Biochemist: The target is a DNA-binding helix-turn-helix protein from Bacillota, with this sequence: MRVWLKKIRKNAKLSTYKVAEMAGISQSYYASIETGNRGKPLNADVAKKIAEALHFDWTRFYEDEKEAG

The starting minibinder is: MLLSEDQLIGIAAFILDAEEEYEGNPEAVELASLIERYIKEGDFEKLARTLIEFFERLPEIRRLIVAKAEAEGQTEFVSNVKDLEALKKFLGL

Computed backbone of the complex, before any changes:
């Protein structure tokens, strides 16, 4: 579960639907990325769009994978 | 079959984000805790059953949550809730 992503979204006061809309993906897909059921690994284009919506560095999606190793 | 694992998680995510609509209802809080647990466990059968139970047992809260989703223009959520209700009826649950 990507708790860090949920915290960033909640701090921005955006719903999963709003972030998904801004990133051009379905809410279901975004919610699954946030819980970690999808996006291991995450497509870079999707990662960049989410990061733009929430104003963080898209490479943060791949730091969790490195730390798990 | 009508709902993917992602769609179930999507419904759940909205319910968990809407805690202010039900935080004073102990039954709703308990069901929300189960929803969160089954997501973490990856038990999508139990997740689907618990989501169905949440809306069946708590019709006023269901109305408030659906109304919130409609007011925010969240058509995917509204569609997924309808599909969840259709799945319940199809299975006779």
């Amino acid at each position: 579960m990507r708790v860090w992503l949920k915290k960033i979204r909640k701090n921005a006061k955006l719903s999963t639907y709003k972030v998904a809309e801004m990133a051009g993906i379905s809410q279901s897909y975004y919610a699954s990325i946030e819980t970690g059921n999808r996006g291991k690994p995450l497509n870079a284009d999707v990662a960049k769009k989410i990061a733009e919506a929430l104003h963080f560095d898209w490479t943060r999606f791949y730091e969790d994978e490195k730390e798990a190793g | 079959m009508l709902l993917s694992e992602d769609q179930l998680i999507g419904i759940a995510a909205f319910i968990l984000d809407a805690e202010e609509e039900y935080e004073g209802n102990p039954e709703a809080v308990e069901l929300a805790s189960l929803i969160e647990r089954y997501i973490k466990e990856g038990d999508f059968e139990k997740l689907a059953r618990t989501l169905i139970e949440f809306f069946e047992r708590l019709p006023e809260i269901r109305r408030l949550i659906v109304a919130k989703a409609e007011a925010e223009g969240q058509t995917e959520f509204v569609s997924n809730v309808k599909d969840l209700e259709a799945l319940k009826k199809f299975l006779g649950l």

Structural biologist: Every structure and binding change here is computed, not measured.

Biochemist: Binder Leu58, in a loop, has no lasting target contact. Does L58F improve or worsen binding?

Structural biologist: Neither; it is predicted to be neutral. Phe58 also stays off the target, and contacts gained elsewhere may offset those lost. The starting design remains our template, the best so far.

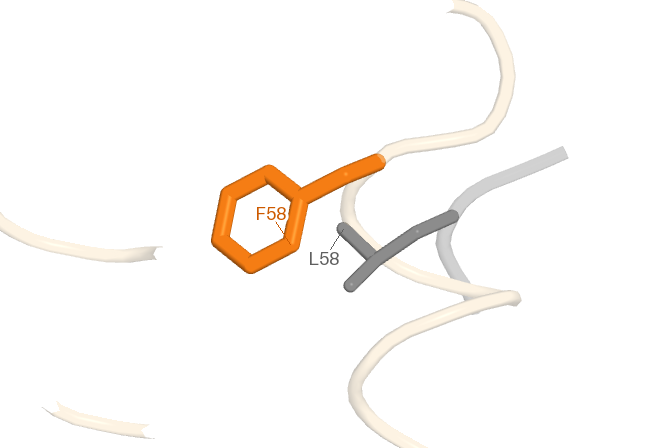
L58F, with no target residue close enough to draw; close-ups show old side chains gray, new ones orange and target residues blue. These views use one predicted model apiece and draw its polar contacts as dashes; some don't hold up in repeat predictions, and the text doesn't count them.

Biochemist: Binder Lys68, in helix 4, also lacks a steady contact. Would K68E hurt the binder's grip?

Structural biologist: No, predicted binding improves greatly, making this the template. Glu68 stays off the target, but binder Phe14 now rests against target Gln27, while binder Glu76 loses contacts. The charge reversal may act indirectly, perhaps by suiting a target rich in lysine and arginine.

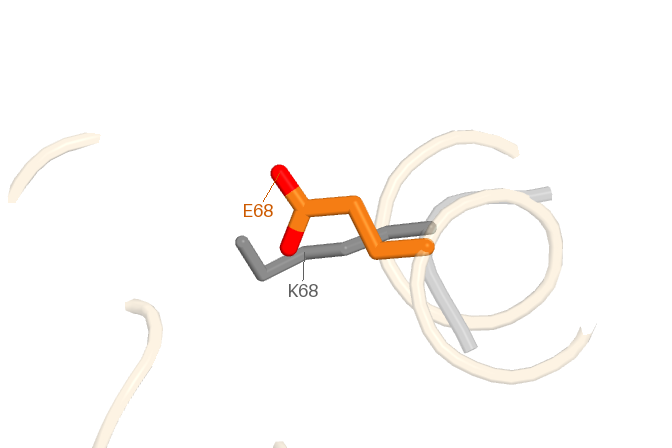
K68E, with no target residue nearby.

Biochemist: Binder Ile9, in helix 1, lies against target Ala31, Ser32 and Asn37, and binder Phe44, in helix 3, grazes Asn37. With I9M and F44Y, is the complex more or less stable?

Structural biologist: Much less stable, by prediction. No reliable bound arrangement emerges, and neither substitution can be blamed individually.

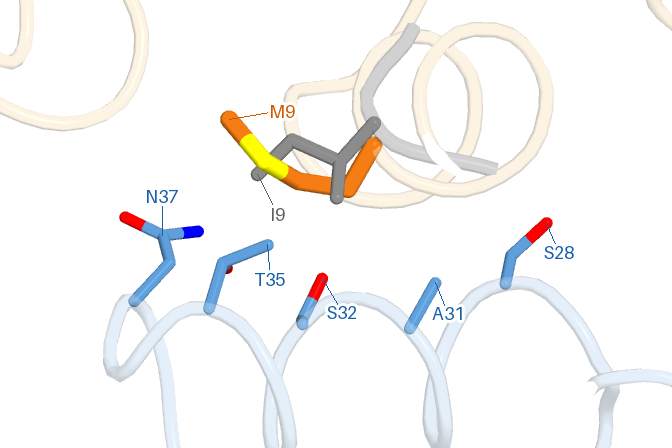
I9M with target Ser28, Ala31, Ser32, Thr35 and Asn37.

Biochemist: What happens with L58F plus S79A, in helix 5? Neither original residue holds a target contact.

Structural biologist: Predicted binding improves, and both enter the template. Neither new residue engages the target, but binder Glu72 gains a hydrogen bond to target Ser15 and leans on target Tyr17. Alanine favors helices, which might help, but S79A is never tested alone, so the credit stays with the pair.

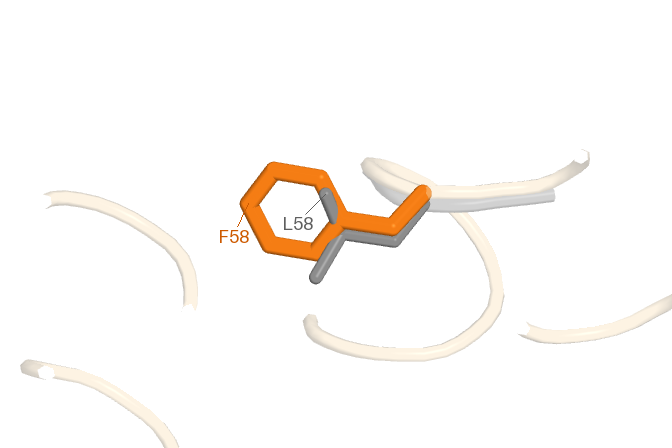
L58F, with no target residue in range.

Biochemist: Binder Ala13, in helix 1, brushes target Thr16, Gln27 and Ala31. Would A13H outcompete the template?

Structural biologist: No, it is expected to lose badly. The model cannot place this variant with confidence; the space probably cannot accommodate a ring.

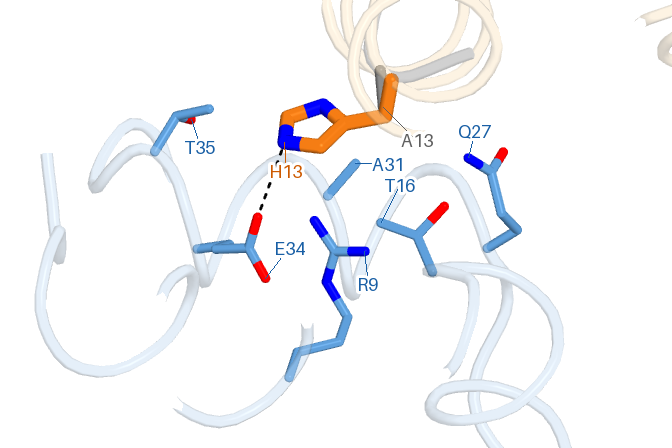
A13H with target Arg9, Thr16, Gln27, Ala31, Glu34 and Thr35.

Biochemist: Binder Gln74, in a loop, rests on target Tyr17. Can you tell me whether Q74E improves or worsens binding?

Structural biologist: It improves predicted binding and joins the template. Glu74 has nearly the same shape and keeps the Tyr17 contact, so the contacts don't explain the gain.

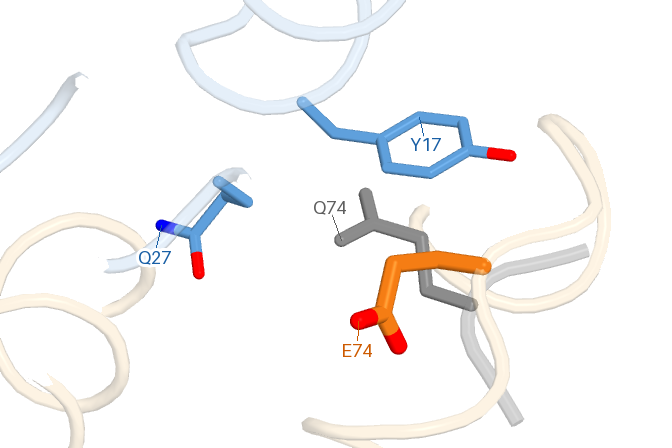
Q74E with target Tyr17 and Gln27.

Biochemist: Would E74M, replacing that glutamate against target Tyr17, hurt the grip?

Structural biologist: No, modelled binding holds steady, and the template keeps Glu74. Met74 reaches both Tyr17 and target Gln27. Charge seems dispensable if a flexible chain can supply extra packing.

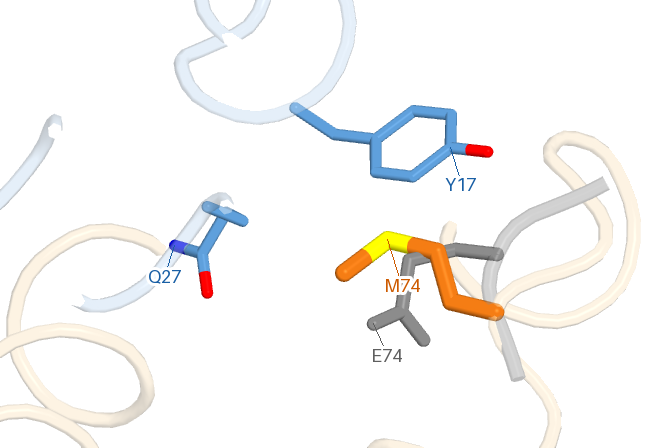
E74M with target Tyr17 and Gln27.

Biochemist: If A13G removes the binder methyl that skims target Thr16, Gln27 and Ala31, is the complex more or less stable?

Structural biologist: Far less stable in the prediction. Gly13 holds no contact, and binder Ile9 loses target Thr35. Glycine probably leaves a gap and loosens the helix. With histidine also disfavored, alanine looks the right size.

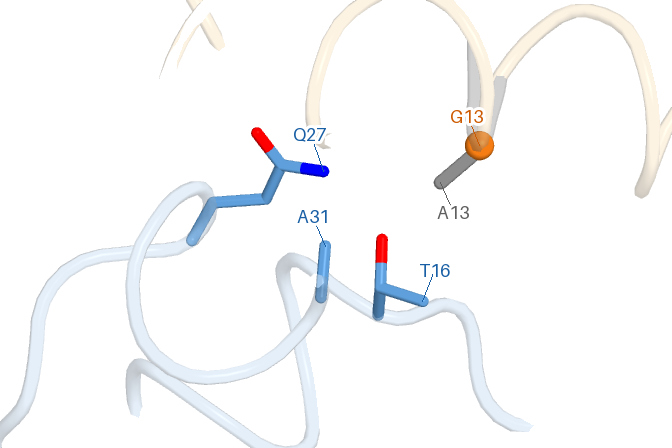
A13G with target Thr16, Gln27 and Ala31.

Biochemist: Binder Asp6, in helix 1, touches target Ser28 and Arg38, hydrogen-bonds to Ser32 and forms a salt bridge with Arg38. What happens with D6Q?

Structural biologist: Computed binding deteriorates sharply. Gln6 hydrogen-bonds to target Ser28 and Arg38 and touches Ser28 and Tyr29. That apparently cannot replace the salt bridge and the Ser32 bond.

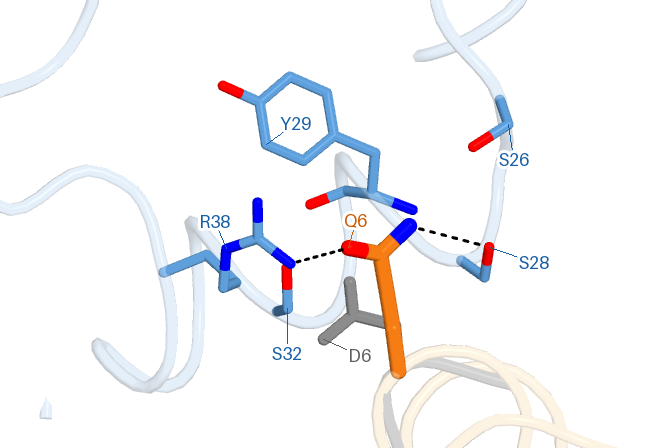
D6Q with target Ser26, Ser28, Tyr29, Ser32 and Arg38.

Biochemist: Would D6S, at that same link to target Ser28, Ser32 and Arg38, outcompete the template?

Structural biologist: No, it is predicted to fall far behind. Ser6 keeps the Ser28 contact and the Ser32 bond but loses Arg38, suggesting that a short polar group alone is insufficient.

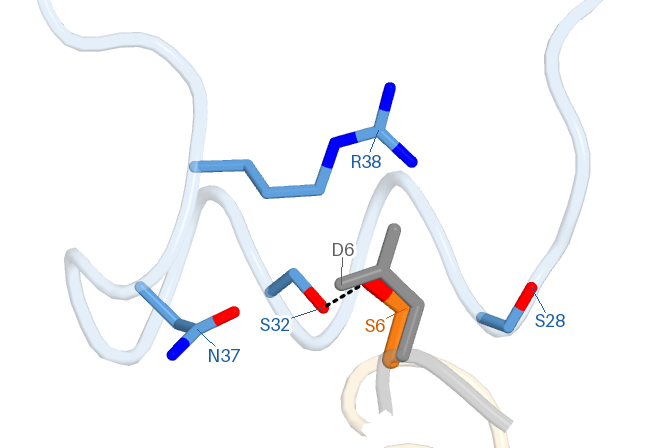
D6S with target Ser28, Ser32, Asn37 and Arg38.

Biochemist: Binder Phe14, in helix 1, sits against target Gln27. Does F14L improve or worsen binding?

Structural biologist: It greatly worsens predicted binding. Leu14 meets target Tyr17 instead, as do binder Ala69 and Phe77, while binder Glu72 loses its bond to target Ser15. The flat ring may cover Gln27 and keep this region in register.

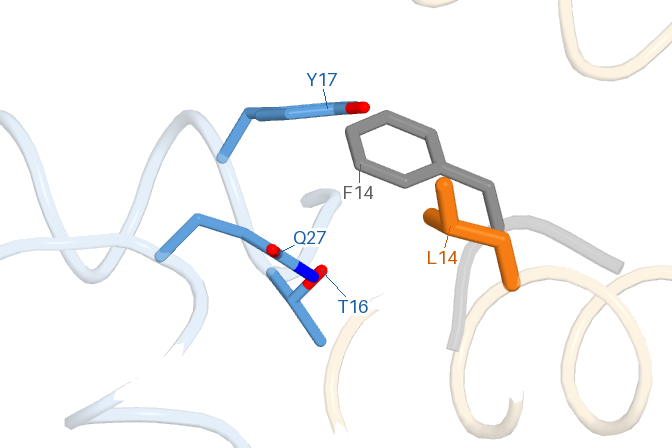
F14L with target Thr16, Tyr17 and Gln27.

Biochemist: In the template, binder Ile9 nestles among target Ala31, Ser32, Thr35 and Asn37. Would I9H hurt the grip?

Structural biologist: Yes, modelled binding weakens greatly. His9 touches the same residues and binder Ala13 gains target Thr16, but binder Asp17 loses a backbone hydrogen bond with target Lys10. A polar ring probably fits this patch less well than isoleucine's branched hydrocarbon.

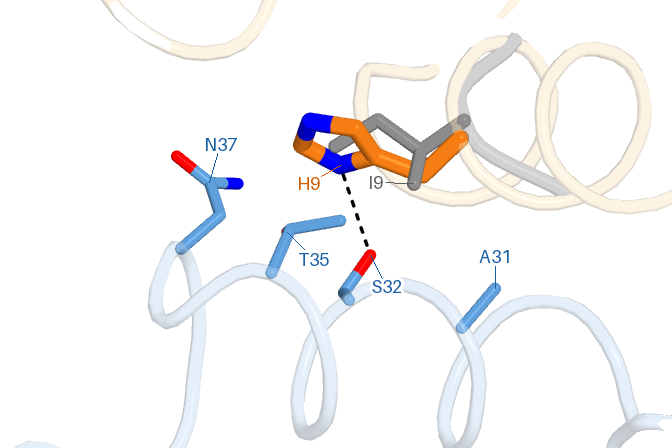
I9H with target Ala31, Ser32, Thr35 and Asn37.

Biochemist: With E74L changing the binder glutamate on target Tyr17, is the complex more or less stable?

Structural biologist: It is predicted to be much less stable. Leu74 still touches Tyr17, so contacts give no explanation. Since methionine is tolerated, leucine's branching closer to the backbone may be the problem.

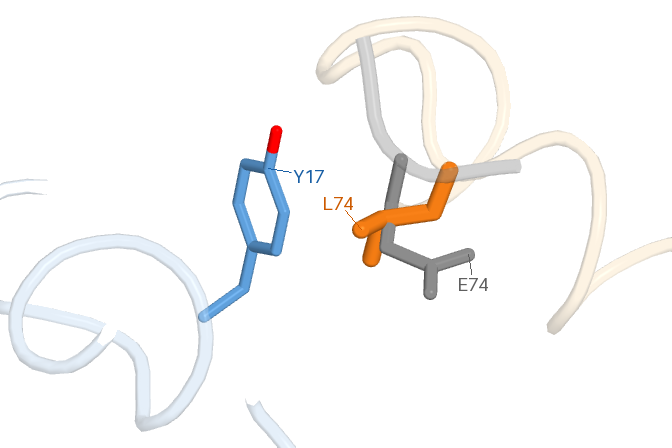
E74L with target Tyr17.

Biochemist: Binder Ile39, in helix 2, presses on target Thr35. What happens with I39M?

Structural biologist: Expected binding drops steeply, with no trustworthy placement on the target. Compact isoleucine may brace Thr35 better than a longer, floppier chain.

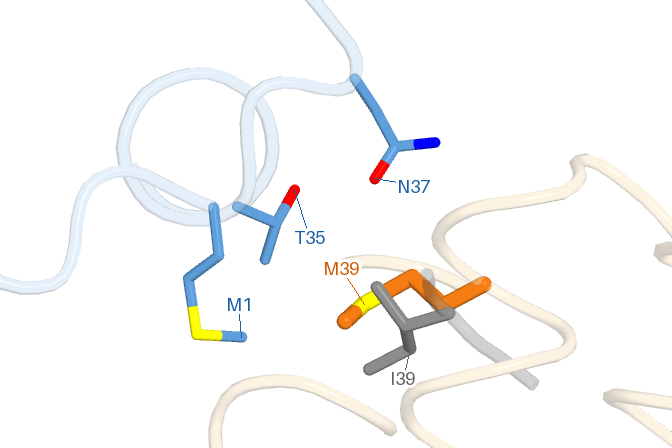
I39M with target Met1, Thr35 and Asn37.

Biochemist: Binder Gln7, in helix 1, only grazes target Ser28. Would Q7M outcompete the template?

Structural biologist: No, it is predicted to lose by a wide margin. Met7 grazes Ser28 too, so the contacts leave this unexplained.

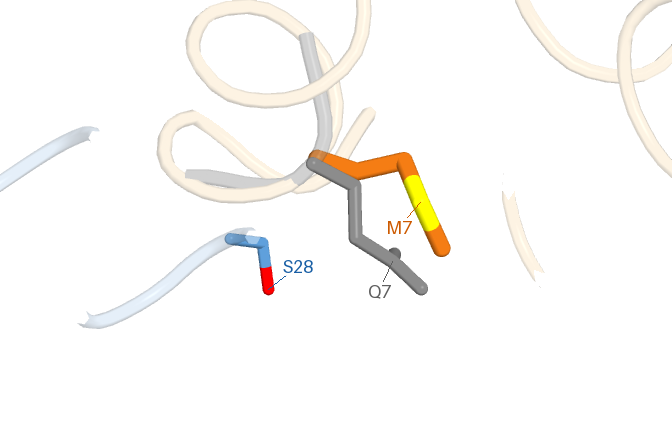
Q7M with target Ser28.

Biochemist: Binder Glu72, in helix 4, hydrogen-bonds to target Ser15 and lies along Tyr17. Does E72R improve or worsen binding?

Structural biologist: The prediction is far worse, and the bound arrangement becomes uncertain. Arginine might forfeit the Ser15 bond and repel nearby target Lys18.

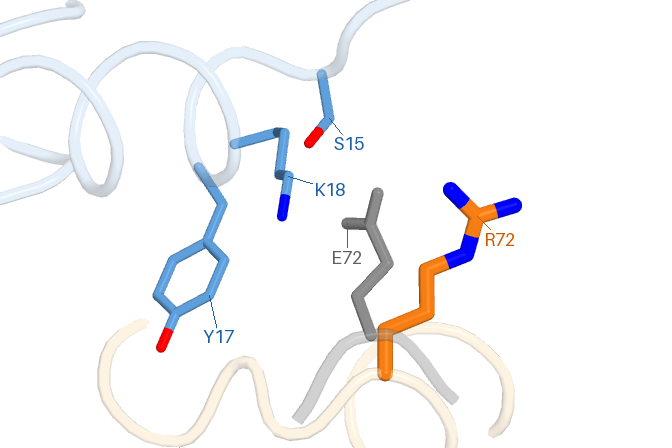
E72R with target Ser15, Tyr17 and Lys18.

Biochemist: Would D6E, lengthening the binder aspartate that engages target Ser28, Ser32 and Arg38, hurt the grip?

Structural biologist: Yes, computed binding weakens severely. Glu6 keeps the Arg38 salt bridge, touches target Ser28 and Tyr29 and bonds to the Tyr29 backbone, but loses Ser32. Of the residues tried, only aspartate holds Ser32 and Arg38 together, so both length and charge seem to matter.

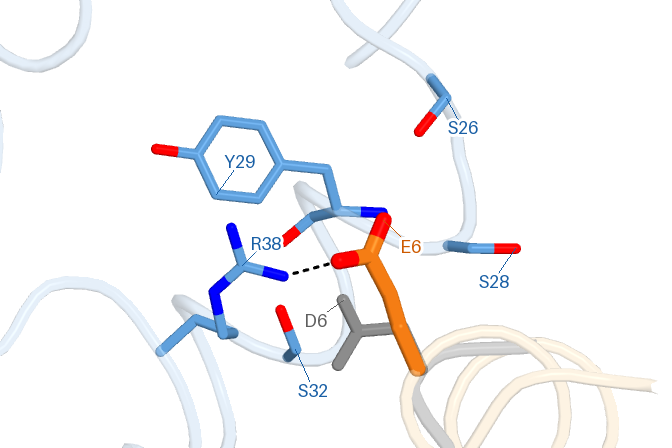
D6E with target Ser26, Ser28, Tyr29, Ser32 and Arg38.

Biochemist: Which design comes out best?

Structural biologist: The one carrying L58F, K68E, Q74E and S79A. It has a confidently modelled interface and is predicted to bind far better than the start: MLLSEDQLIGIAAFILDAEEEYEGNPEAVELASLIERYIKEGDFEKLARTLIEFFERFPEIRRLIVAEAEAEGETEFVANVKDLEALKKFLGL

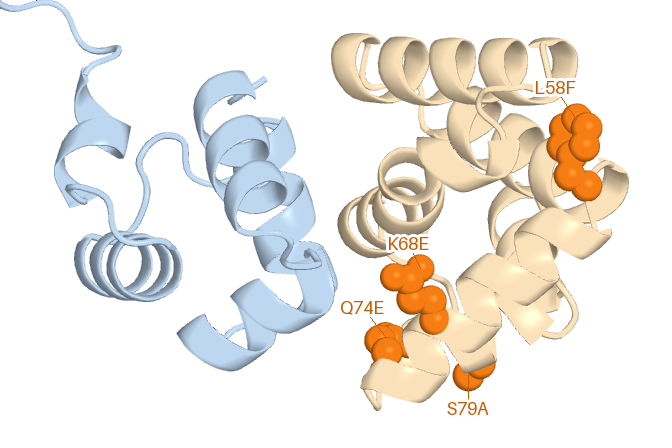
The final complex, with the target pale blue, the binder pale orange and side chains that differ from the start as orange spheres.

Biochemist: What does this target want from a binder?

Structural biologist: The predictions favor an interface centered on binder helix 1: a short acid at 6 for target Ser32 and Arg38, isoleucine at 9 for the patch around Ala31 and Thr35, alanine at 13, and an aromatic ring at 14 against Gln27. Binder Gly10 also bonds to Gln27 through its backbone, Asp17 pairs with target Arg9 and Lys10, and Lys40 touches target Met1, though those positions go untested.

Elsewhere, they favor binder Ile39 against target Thr35, Glu72 at target Ser15 and Tyr17, and glutamate or methionine at 74 on Tyr17, which also bonds to the backbone of binder Gly73. Positions outside the interface count too, notably Glu68. They disfavor resizing 6 or 13, histidine at 9, leucine at 14 or 74, methionine at 7 or 39, and arginine at 72.